Antibody variants against an XRE family transcriptional regulator

We start with an antibody Fv modelled across several helices and a connecting loop of its target, an XRE family transcriptional regulator from Lactobacillaceae. All structures and outcomes here are computed, with nothing measured in a lab.

The target sequence is: MVAITINQSYLDRVGRLIGDIYAAQMKEKEVYEYLGVSKTTWMNVKSGLAGQNTINRVLNGAETYVAGVLNERRKQIN

The starting design is: VH: QVQLVQSGAEVKKPGASVKVSCKASGYTFTDYSIHWVRQAPGQGLEWMGYIIPLDGSAKYNEKFKGKATMTSDTSASTAYMELSSLRSDDTAVYYCARFGKPEPGDKEYWGQGTTVTVSS VL: DIVMTQSPSTLSASVGDRVTITCKASQSIYNVLAWYQQKPGKAPKLLISDATKLQSGVPSRFSGSGSGTEFTLTISSLQPDDFATYFCQQLRKIPRTFGQGTKLEIK

Predicted complex (target, then binder):
């Protein structure tokens, strides 16, 4: 069994990411497919049911990608 | 050093199948998907899909569903693509690639290509 | 599918010229576009990611611009080594479609 660390900071981080995906007018599928991550792995990361290395890779990659899209969308609105 | 080495050229008759391999080295194989791209003679590039070694799942360009089957063998750090029911218009160079992640310094690597020729 | 349309299909230019290649997407791809160079018999080589990010080891005469649906690759002073075919690729959506290519011929 992989050790699971779920706390409010983790839940807040995941919640902010999901909110950013919505704000970018993206779907979660677009994000995990871009990262080359399966739906199952994506769901496990969101739920804290993945190993720390997988969580770090997936959340860091997702946050970077979505932040880039949000920045580009803000430029388009202006 | 990251390296992707593909199997050698193949000559096949229509109706046969072929399995192209892509052996990865220099990184943790399960950390990245392996993508397949084809290029017919004198033509542009077509993205075919990817295999996710971590859980064995694949995603296909709809155009190649039923034609291509993408798999991997984690113990051998090798991705495979099998093409079935070959036709002459399946003649192409087939590349495997590991695309970079959206992180500074992450690089993209390509195999050398595998030429598949389908002729009677 | 997001259709990527490159122009021109073929471009003839002299050493030292400034060359521009255009890629248009059928719908917004934000900045999620890559430029590749391919020489005969070789795998494609990534030049630019995210529309503007020059890859390490790629000469600074290459640059990319654009966002949304229109993108350009510019070679500021064409060198003999730049003879090749150039492709754009969108990475926003599966399938990750390529443009049809631009063959750059050196006069």
């Amino acid at each position: 069994m992989v050790a699971i660390t779920i706390n409010q900071s983790y839940l807040d981080r995941v919640g902010r990411l999901i909110g950013d995906i919505y704000a970018a007018q993206m779907k979660e599928k677009e994000v995990y497919e871009y990262l080359g991550v399966s739906k199952t792995t994506w769901m496990n990361v969101k739920s804290g049911l993945a190993g720390q290395n997988t969580i770090n890779r997936v959340l860091n990659g997702a946050e970077t990608y979505v932040a880039g899209v949000l920045n580009e969308r803000r430029k388009q609105i202006n | 050093q990251v390296q992707l080495v593909q199997s050698g050229a193949e000559v096949k008759k229509p109706g046969a199948s072929v399995k192209v391999s892509c052996k990865a080295s220099g990184y943790t194989f399960t950390d990245y998907s392996i993508h397949w791209v084809r290029q017919a003679p004198g033509q542009g590039l077509e993205w075919m899909g990817y295999i996710i070694p971590l859980d064995g799942s694949a995603k296909y360009n709809e155009k190649f569903k039923g034609k291509a089957t993408m798999t991997s063998d984690t113990s051998a750090s090798t991705a495979y693509m099998e093409l079935s029911s070959l036709r002459s218009d399946d003649t192409a160079v087939y590349y495997c690639a590991r695309f970079g992640k959206p992180e500074p310094g992450d690089k993209e690597y390509w195999g050398q290509g595998t030429t598949v020729t389908v002729s009677s | 599918d997001i259709v990527m349309t490159q122009s021109p299909s073929t471009l003839s230019a002299s050493v030292g010229d400034r060359v521009t290649i255009t890629c248009k997407a059928s719908q917004s791809i934000y900045n999620v576009l890559a430029w590749y160079q391919q020489k005969p018999g070789k795998a494609p080589k990534l030049l630019i990611s995210d529309a503007t990010k020059l890859q390490s080891g790629v000469p600074s005469r290459f640059s990319g611009s654009g966002s949304g649906t229109e993108f350009t690759l510019t070679i500021s002073s064409l060198q003999p080594d730049d003879f090749a075919t150039y492709f754009c690729q969108q990475l926003r959506k599966i399938p990750r479609t390529f443009g049809q290519g631009t063959k750059l011929e050196i006069k």

Numbering runs sequentially along each chain. Heavy-chain Tyr50 and Ile52 cover the target's loop from Gly36 to Ser38, while heavy-chain Asp31 and Lys59 form salt bridges with target Arg57 and Glu33, respectively. Light-chain Tyr30 rests on target Val69 and Arg73, and light-chain Arg92 and Lys93 pair with target Glu30. Each mutant is built on and compared with the best design so far, which we call the reference.

The first mutant has tryptophan in place of heavy-chain Leu54, glycine in place of light-chain Tyr30 and tyrosine in place of light-chain Val32. It is predicted to bind much more weakly, and no reliable pose emerges. Glycine cannot cover target Val69 and Arg73, and the new tyrosine may crowd target Tyr34 and Tyr65.

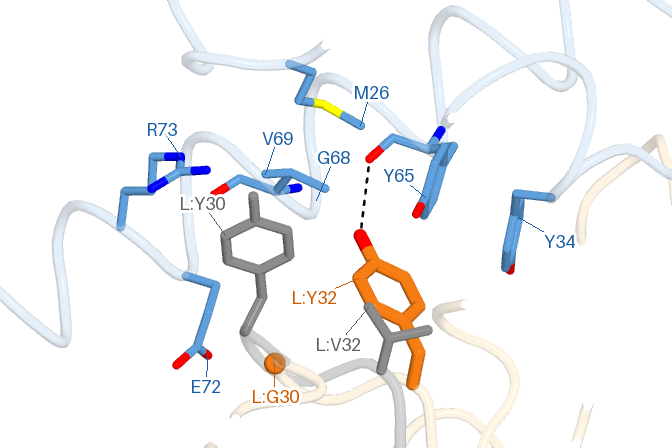
Glycine at light-chain 30 and tyrosine at 32 near target Tyr34, Tyr65, Val69 and Arg73, with old side chains gray, new ones orange and target residues blue. Each close-up shows one of several predicted models, with close polar atoms joined by dashes; only those that persist from model to model count as bonds in the text.

With lysine in place of light-chain Ile94, predicted affinity is higher, and this becomes the reference. Isoleucine in this CDR-L3 position lies against target Glu33, whereas lysine only grazes it, so a salt bridge is not the explanation. Elsewhere, heavy-chain Tyr50 gains a hydrogen bond to that glutamate's backbone, while some packing on target Tyr34 is lost. The contacts leave the gain unclear.

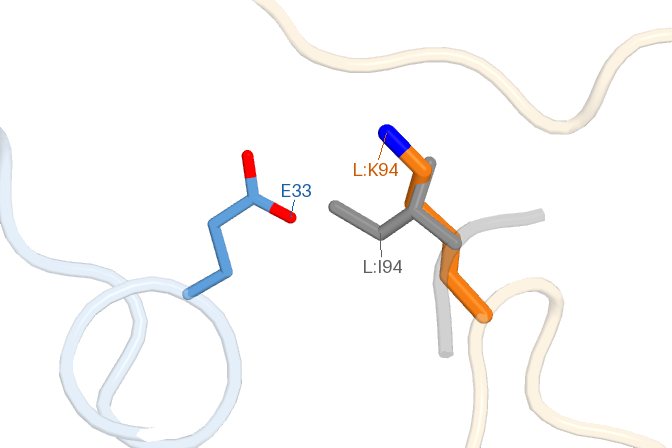
Lysine in place of light-chain Ile94, beside target Glu33.

Next come tryptophan in place of heavy-chain Pro102 and isoleucine in place of light-chain Arg92. Predicted affinity is far lower. In CDR-H3, tryptophan trades proline's contact with target Gly61 for one with Arg57. Isoleucine still touches target Tyr65 but loses the salt bridge to Glu30, a plausible cost, though we cannot separate the substitutions.

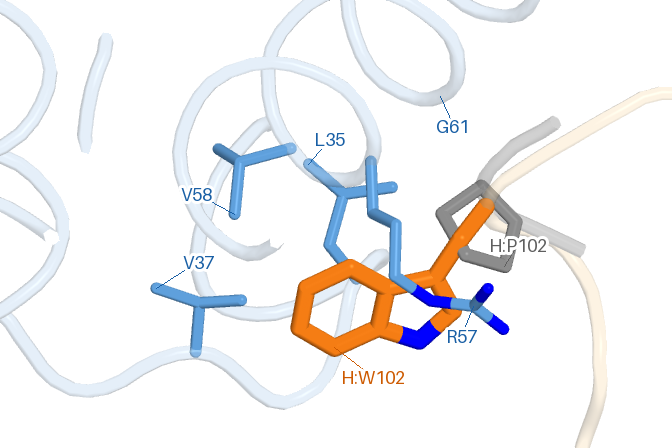
Tryptophan in place of heavy-chain Pro102, near target Leu35, Arg57 and Gly61.

Lysine in place of both heavy-chain Tyr32 and Glu103, with isoleucine in place of light-chain Arg96, gives much weaker predicted binding. The pose is uncertain, but both lysines would put positive charge near target Arg57. Isoleucine also cannot supply arginine's hydrogen bond to the backbone of target Tyr34.

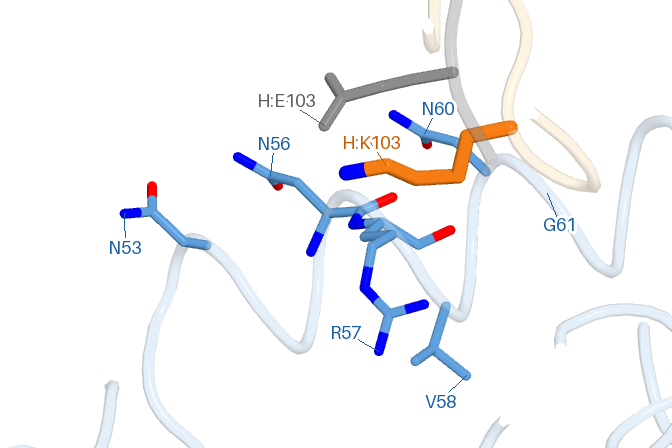
Lysine in place of heavy-chain Glu103, laid onto the earlier pose near target Asn56, Arg57 and Asn60.

Now take serine in place of heavy-chain Ile52, tryptophan in place of heavy-chain Pro102 and isoleucine in place of light-chain Lys94. This mutant is predicted to bind more tightly, and all three substitutions carry forward. Where proline meets target Gly61, tryptophan lies against Leu35, Val37, Arg57 and Val58, a largely hydrophobic patch that should suit its ring. Serine mostly withdraws from the target's loop, and isoleucine again rests on target Glu33. Heavy-chain Asp31 and Asp55 gain hydrogen bonds to target Asn53 and Thr41, and heavy-chain Glu103 pairs with target Arg57. Perhaps the smaller serine lets the heavy chain settle differently, but no single substitution can claim the gain.

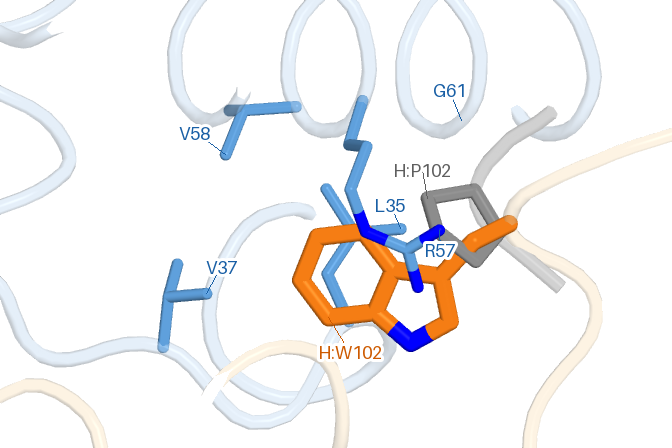
Tryptophan in place of heavy-chain Pro102, with target Leu35, Val37, Arg57 and Val58.

Another mutant has leucine in place of heavy-chain Ser33, isoleucine in place of heavy-chain Trp102 and arginine in place of light-chain Asn31. Predicted affinity falls sharply. The contacts hardly explain this: leucine reaches more of the target's loop, isoleucine keeps tryptophan's partners, and arginine adds a salt bridge to target Glu72. Heavy-chain Asp31 does lose its hydrogen bond to target Asn53, but gains a salt bridge to Arg57.

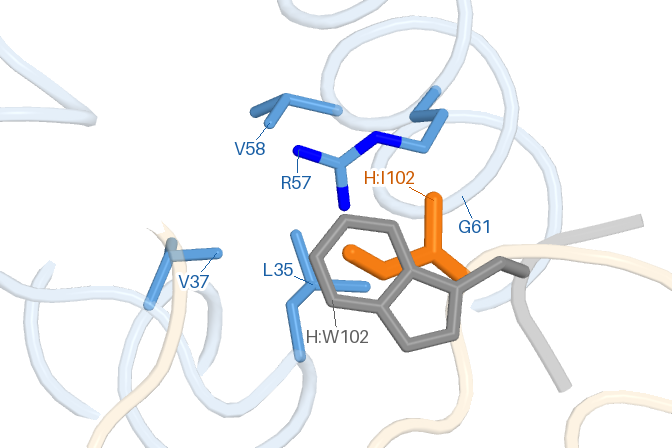
Isoleucine in place of heavy-chain Trp102, with target Leu35, Val37, Arg57 and Val58.

With histidine in place of heavy-chain Ser52, and glutamate in place of both heavy-chain Trp102 and light-chain Ile94, the antibody is predicted to bind far more weakly. It has no dependable pose. One glutamate would face the hydrophobic patch and the other the negative charge of target Glu33, both probably unfavorable.

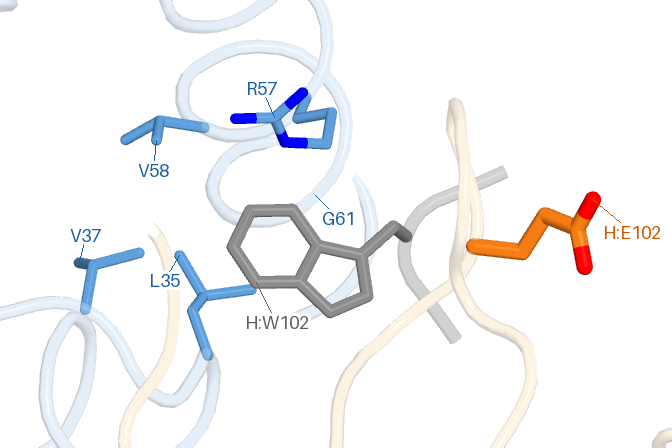
Glutamate in place of heavy-chain Trp102, near target Leu35, Val37 and Val58.

Consider threonine in place of heavy-chain Asp31, aspartate in place of heavy-chain Leu54 and asparagine in place of light-chain Tyr30. Predicted affinity is much lower. Threonine loses the hydrogen bonds to target Asn53 and Arg57, and asparagine only skims target Val69 and Arg73, while heavy-chain position 54 stays marginal. Both chains seem to loosen their hold.

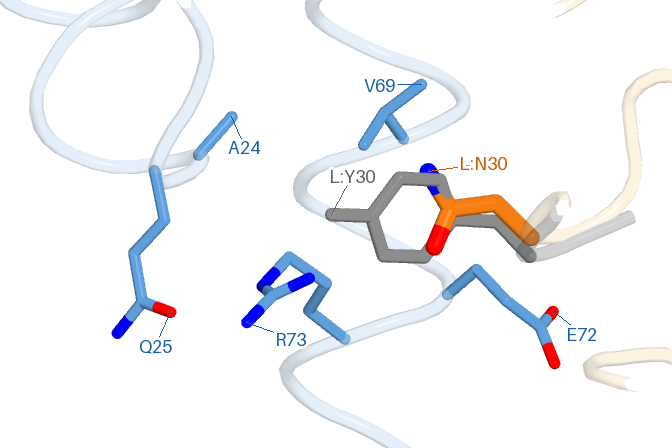
Asparagine in place of light-chain Tyr30, near target Val69 and Arg73.

Isoleucine in place of heavy-chain Ser52, together with arginine in place of light-chain Asn31, greatly lowers predicted affinity. Isoleucine regains its contacts along the target's loop, so more contact need not help. Arginine pairs with target Glu72 but also approaches Lys75, where repulsion may offset the salt bridge.

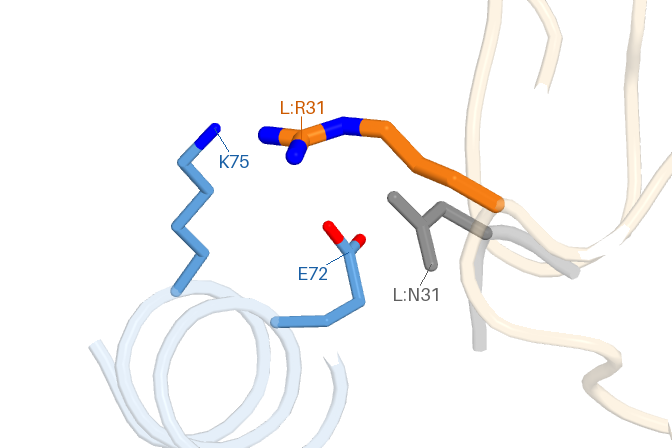
Arginine in place of light-chain Asn31, beside target Glu72 and Lys75.

Next we have glutamate in place of heavy-chain Tyr32, histidine in place of heavy-chain Tyr50 and asparagine in place of light-chain Ile94. Binding is predicted to be much weaker, and the pose is unresolved. The original residues rest on target Arg57, Gly36 and Glu33, respectively, and smaller, more polar replacements may not preserve that packing.

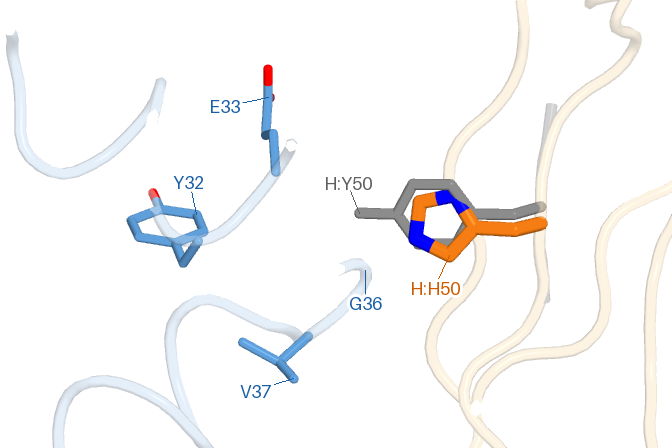
Histidine in place of heavy-chain Tyr50, near target Glu33 and Gly36.

A mutant with asparagine in place of both light-chain Arg92 and Ile94 is predicted to bind far more weakly. The asparagines form hydrogen bonds to target Tyr65 and Glu33. These apparently fail to repay the lost salt bridge to target Glu30, the lost packing on Glu33, and the lost hydrogen bond from light-chain Arg96 to that residue's backbone.

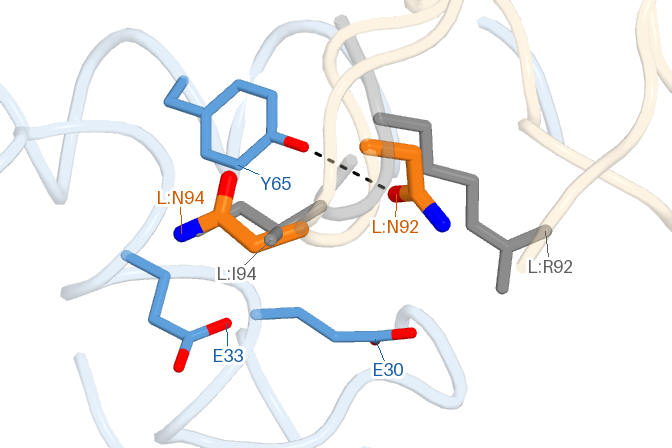
Asparagines at light-chain 92 and 94, with target Glu30, Glu33 and Tyr65.

Now take asparagine in place of heavy-chain Lys59 and glutamine in place of light-chain Tyr30. Predicted affinity rises, making this the reference. Asparagine exchanges the salt bridge with target Glu33 for a hydrogen bond and removes a positive charge near target Lys29. Glutamine keeps the contacts with target Val69 and Arg73 and adds Glu72, perhaps because it reaches further than asparagine. Either substitution, or both, could be responsible.

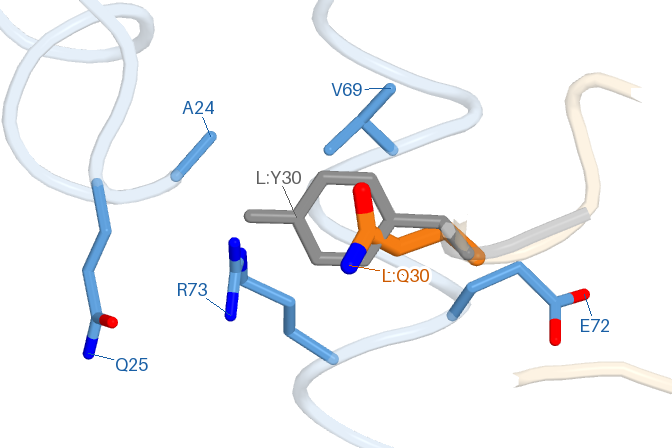
Glutamine in place of light-chain Tyr30, with target Val69, Glu72 and Arg73.

With aspartate in place of heavy-chain Ser52 and tyrosine in place of heavy-chain Glu108, predicted affinity is far lower. No trustworthy pose results. A charge beside target Gly36 and Val37 may be costly to bury. Heavy-chain Glu108 has no consistent target contact, so any effect there is probably indirect.

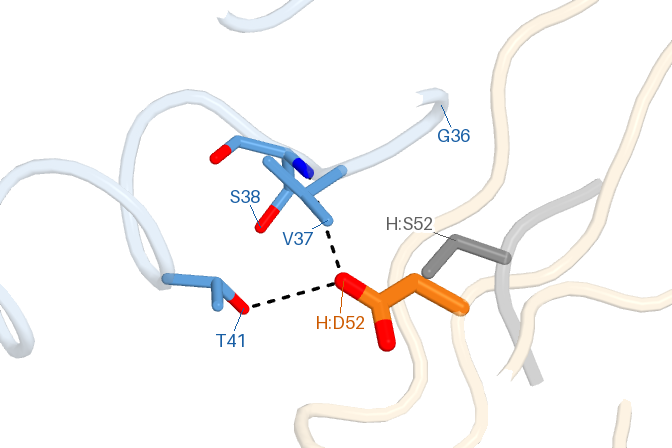
Aspartate in place of heavy-chain Ser52, near target Gly36, Val37 and Ser38.

Arginine in place of heavy-chain Tyr50, phenylalanine in place of heavy-chain Trp102 and isoleucine in place of light-chain Arg92 give much weaker predicted binding. Without a reliable pose we can only infer why. Isoleucine again cannot pair with target Glu30, and the other substitutions may disturb packing on target Gly36 and Leu35.

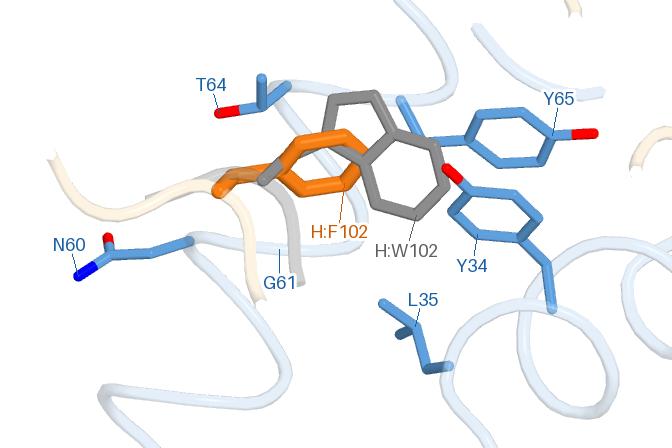
Phenylalanine in place of heavy-chain Trp102, laid onto the earlier pose near target Tyr34, Leu35 and Gly61.

Another mutant has alanine in place of heavy-chain Tyr32, and leucine in place of both heavy-chain Trp102 and light-chain Ile94. Predicted affinity is essentially unchanged, and the reference stays. Alanine gives up only a glancing contact with target Arg57. The heavy-chain leucine keeps target Leu35, adds Arg57 and forms a backbone hydrogen bond with Gly61, while the light-chain leucine still meets target Glu33. These hydrophobic exchanges appear tolerated together.

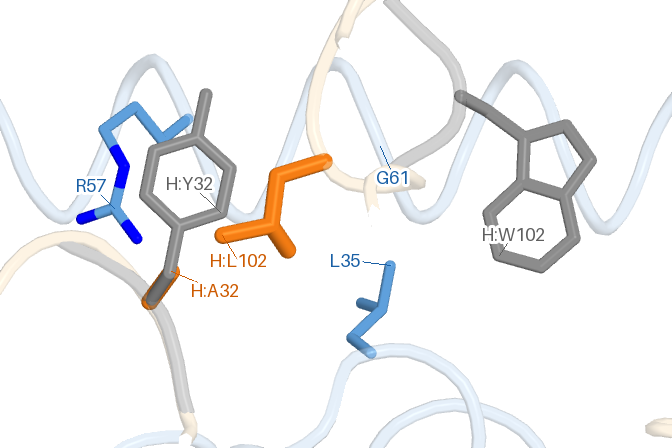
Leucine at heavy-chain 102 and alanine at 32 near target Leu35, Arg57 and Gly61, with the old binder laid onto the new pose.

The best design overall therefore differs from the start by heavy-chain Ser52, Asn59 and Trp102 and light-chain Gln30, and it is predicted to bind much more tightly than the start.

Its sequence is: VH: QVQLVQSGAEVKKPGASVKVSCKASGYTFTDYSIHWVRQAPGQGLEWMGYISPLDGSANYNEKFKGKATMTSDTSASTAYMELSSLRSDDTAVYYCARFGKWEPGDKEYWGQGTTVTVSS VL: DIVMTQSPSTLSASVGDRVTITCKASQSIQNVLAWYQQKPGKAPKLLISDATKLQSGVPSRFSGSGSGTEFTLTISSLQPDDFATYFCQQLRKIPRTFGQGTKLEIK

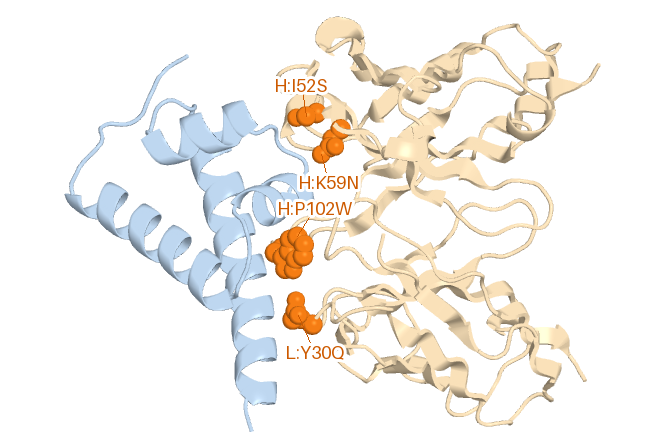
The whole final complex, with the target pale blue, the binder pale orange and side chains that differ from the start as orange spheres.

So what does this target want? Most substitutions come in groups, so these preferences are inferences. On the heavy chain, the predictions favor a hydrophobic residue at 102 against target Leu35, either tryptophan or apparently leucine, though hydrophobicity alone is no guarantee. They favor a small serine at 52 and tyrosine at 50 beside the target's loop, with Asp31, Asp55 and Asn59 supplying hydrogen bonds.

On the light chain, they favor Arg92 and Lys93 facing target Glu30, Arg96 bonding to the target backbone, and a side chain at 30 long enough to reach target Val69 and Arg73. Light-chain 94 accepts isoleucine or leucine, and lysine improves on isoleucine in the starting background. The predictions argue against removing light-chain Arg92, putting arginine at light-chain 31, adding bulk or charge at heavy-chain 52, burying charge in the hydrophobic patch, or adding like charges beside target Arg57 and Glu33.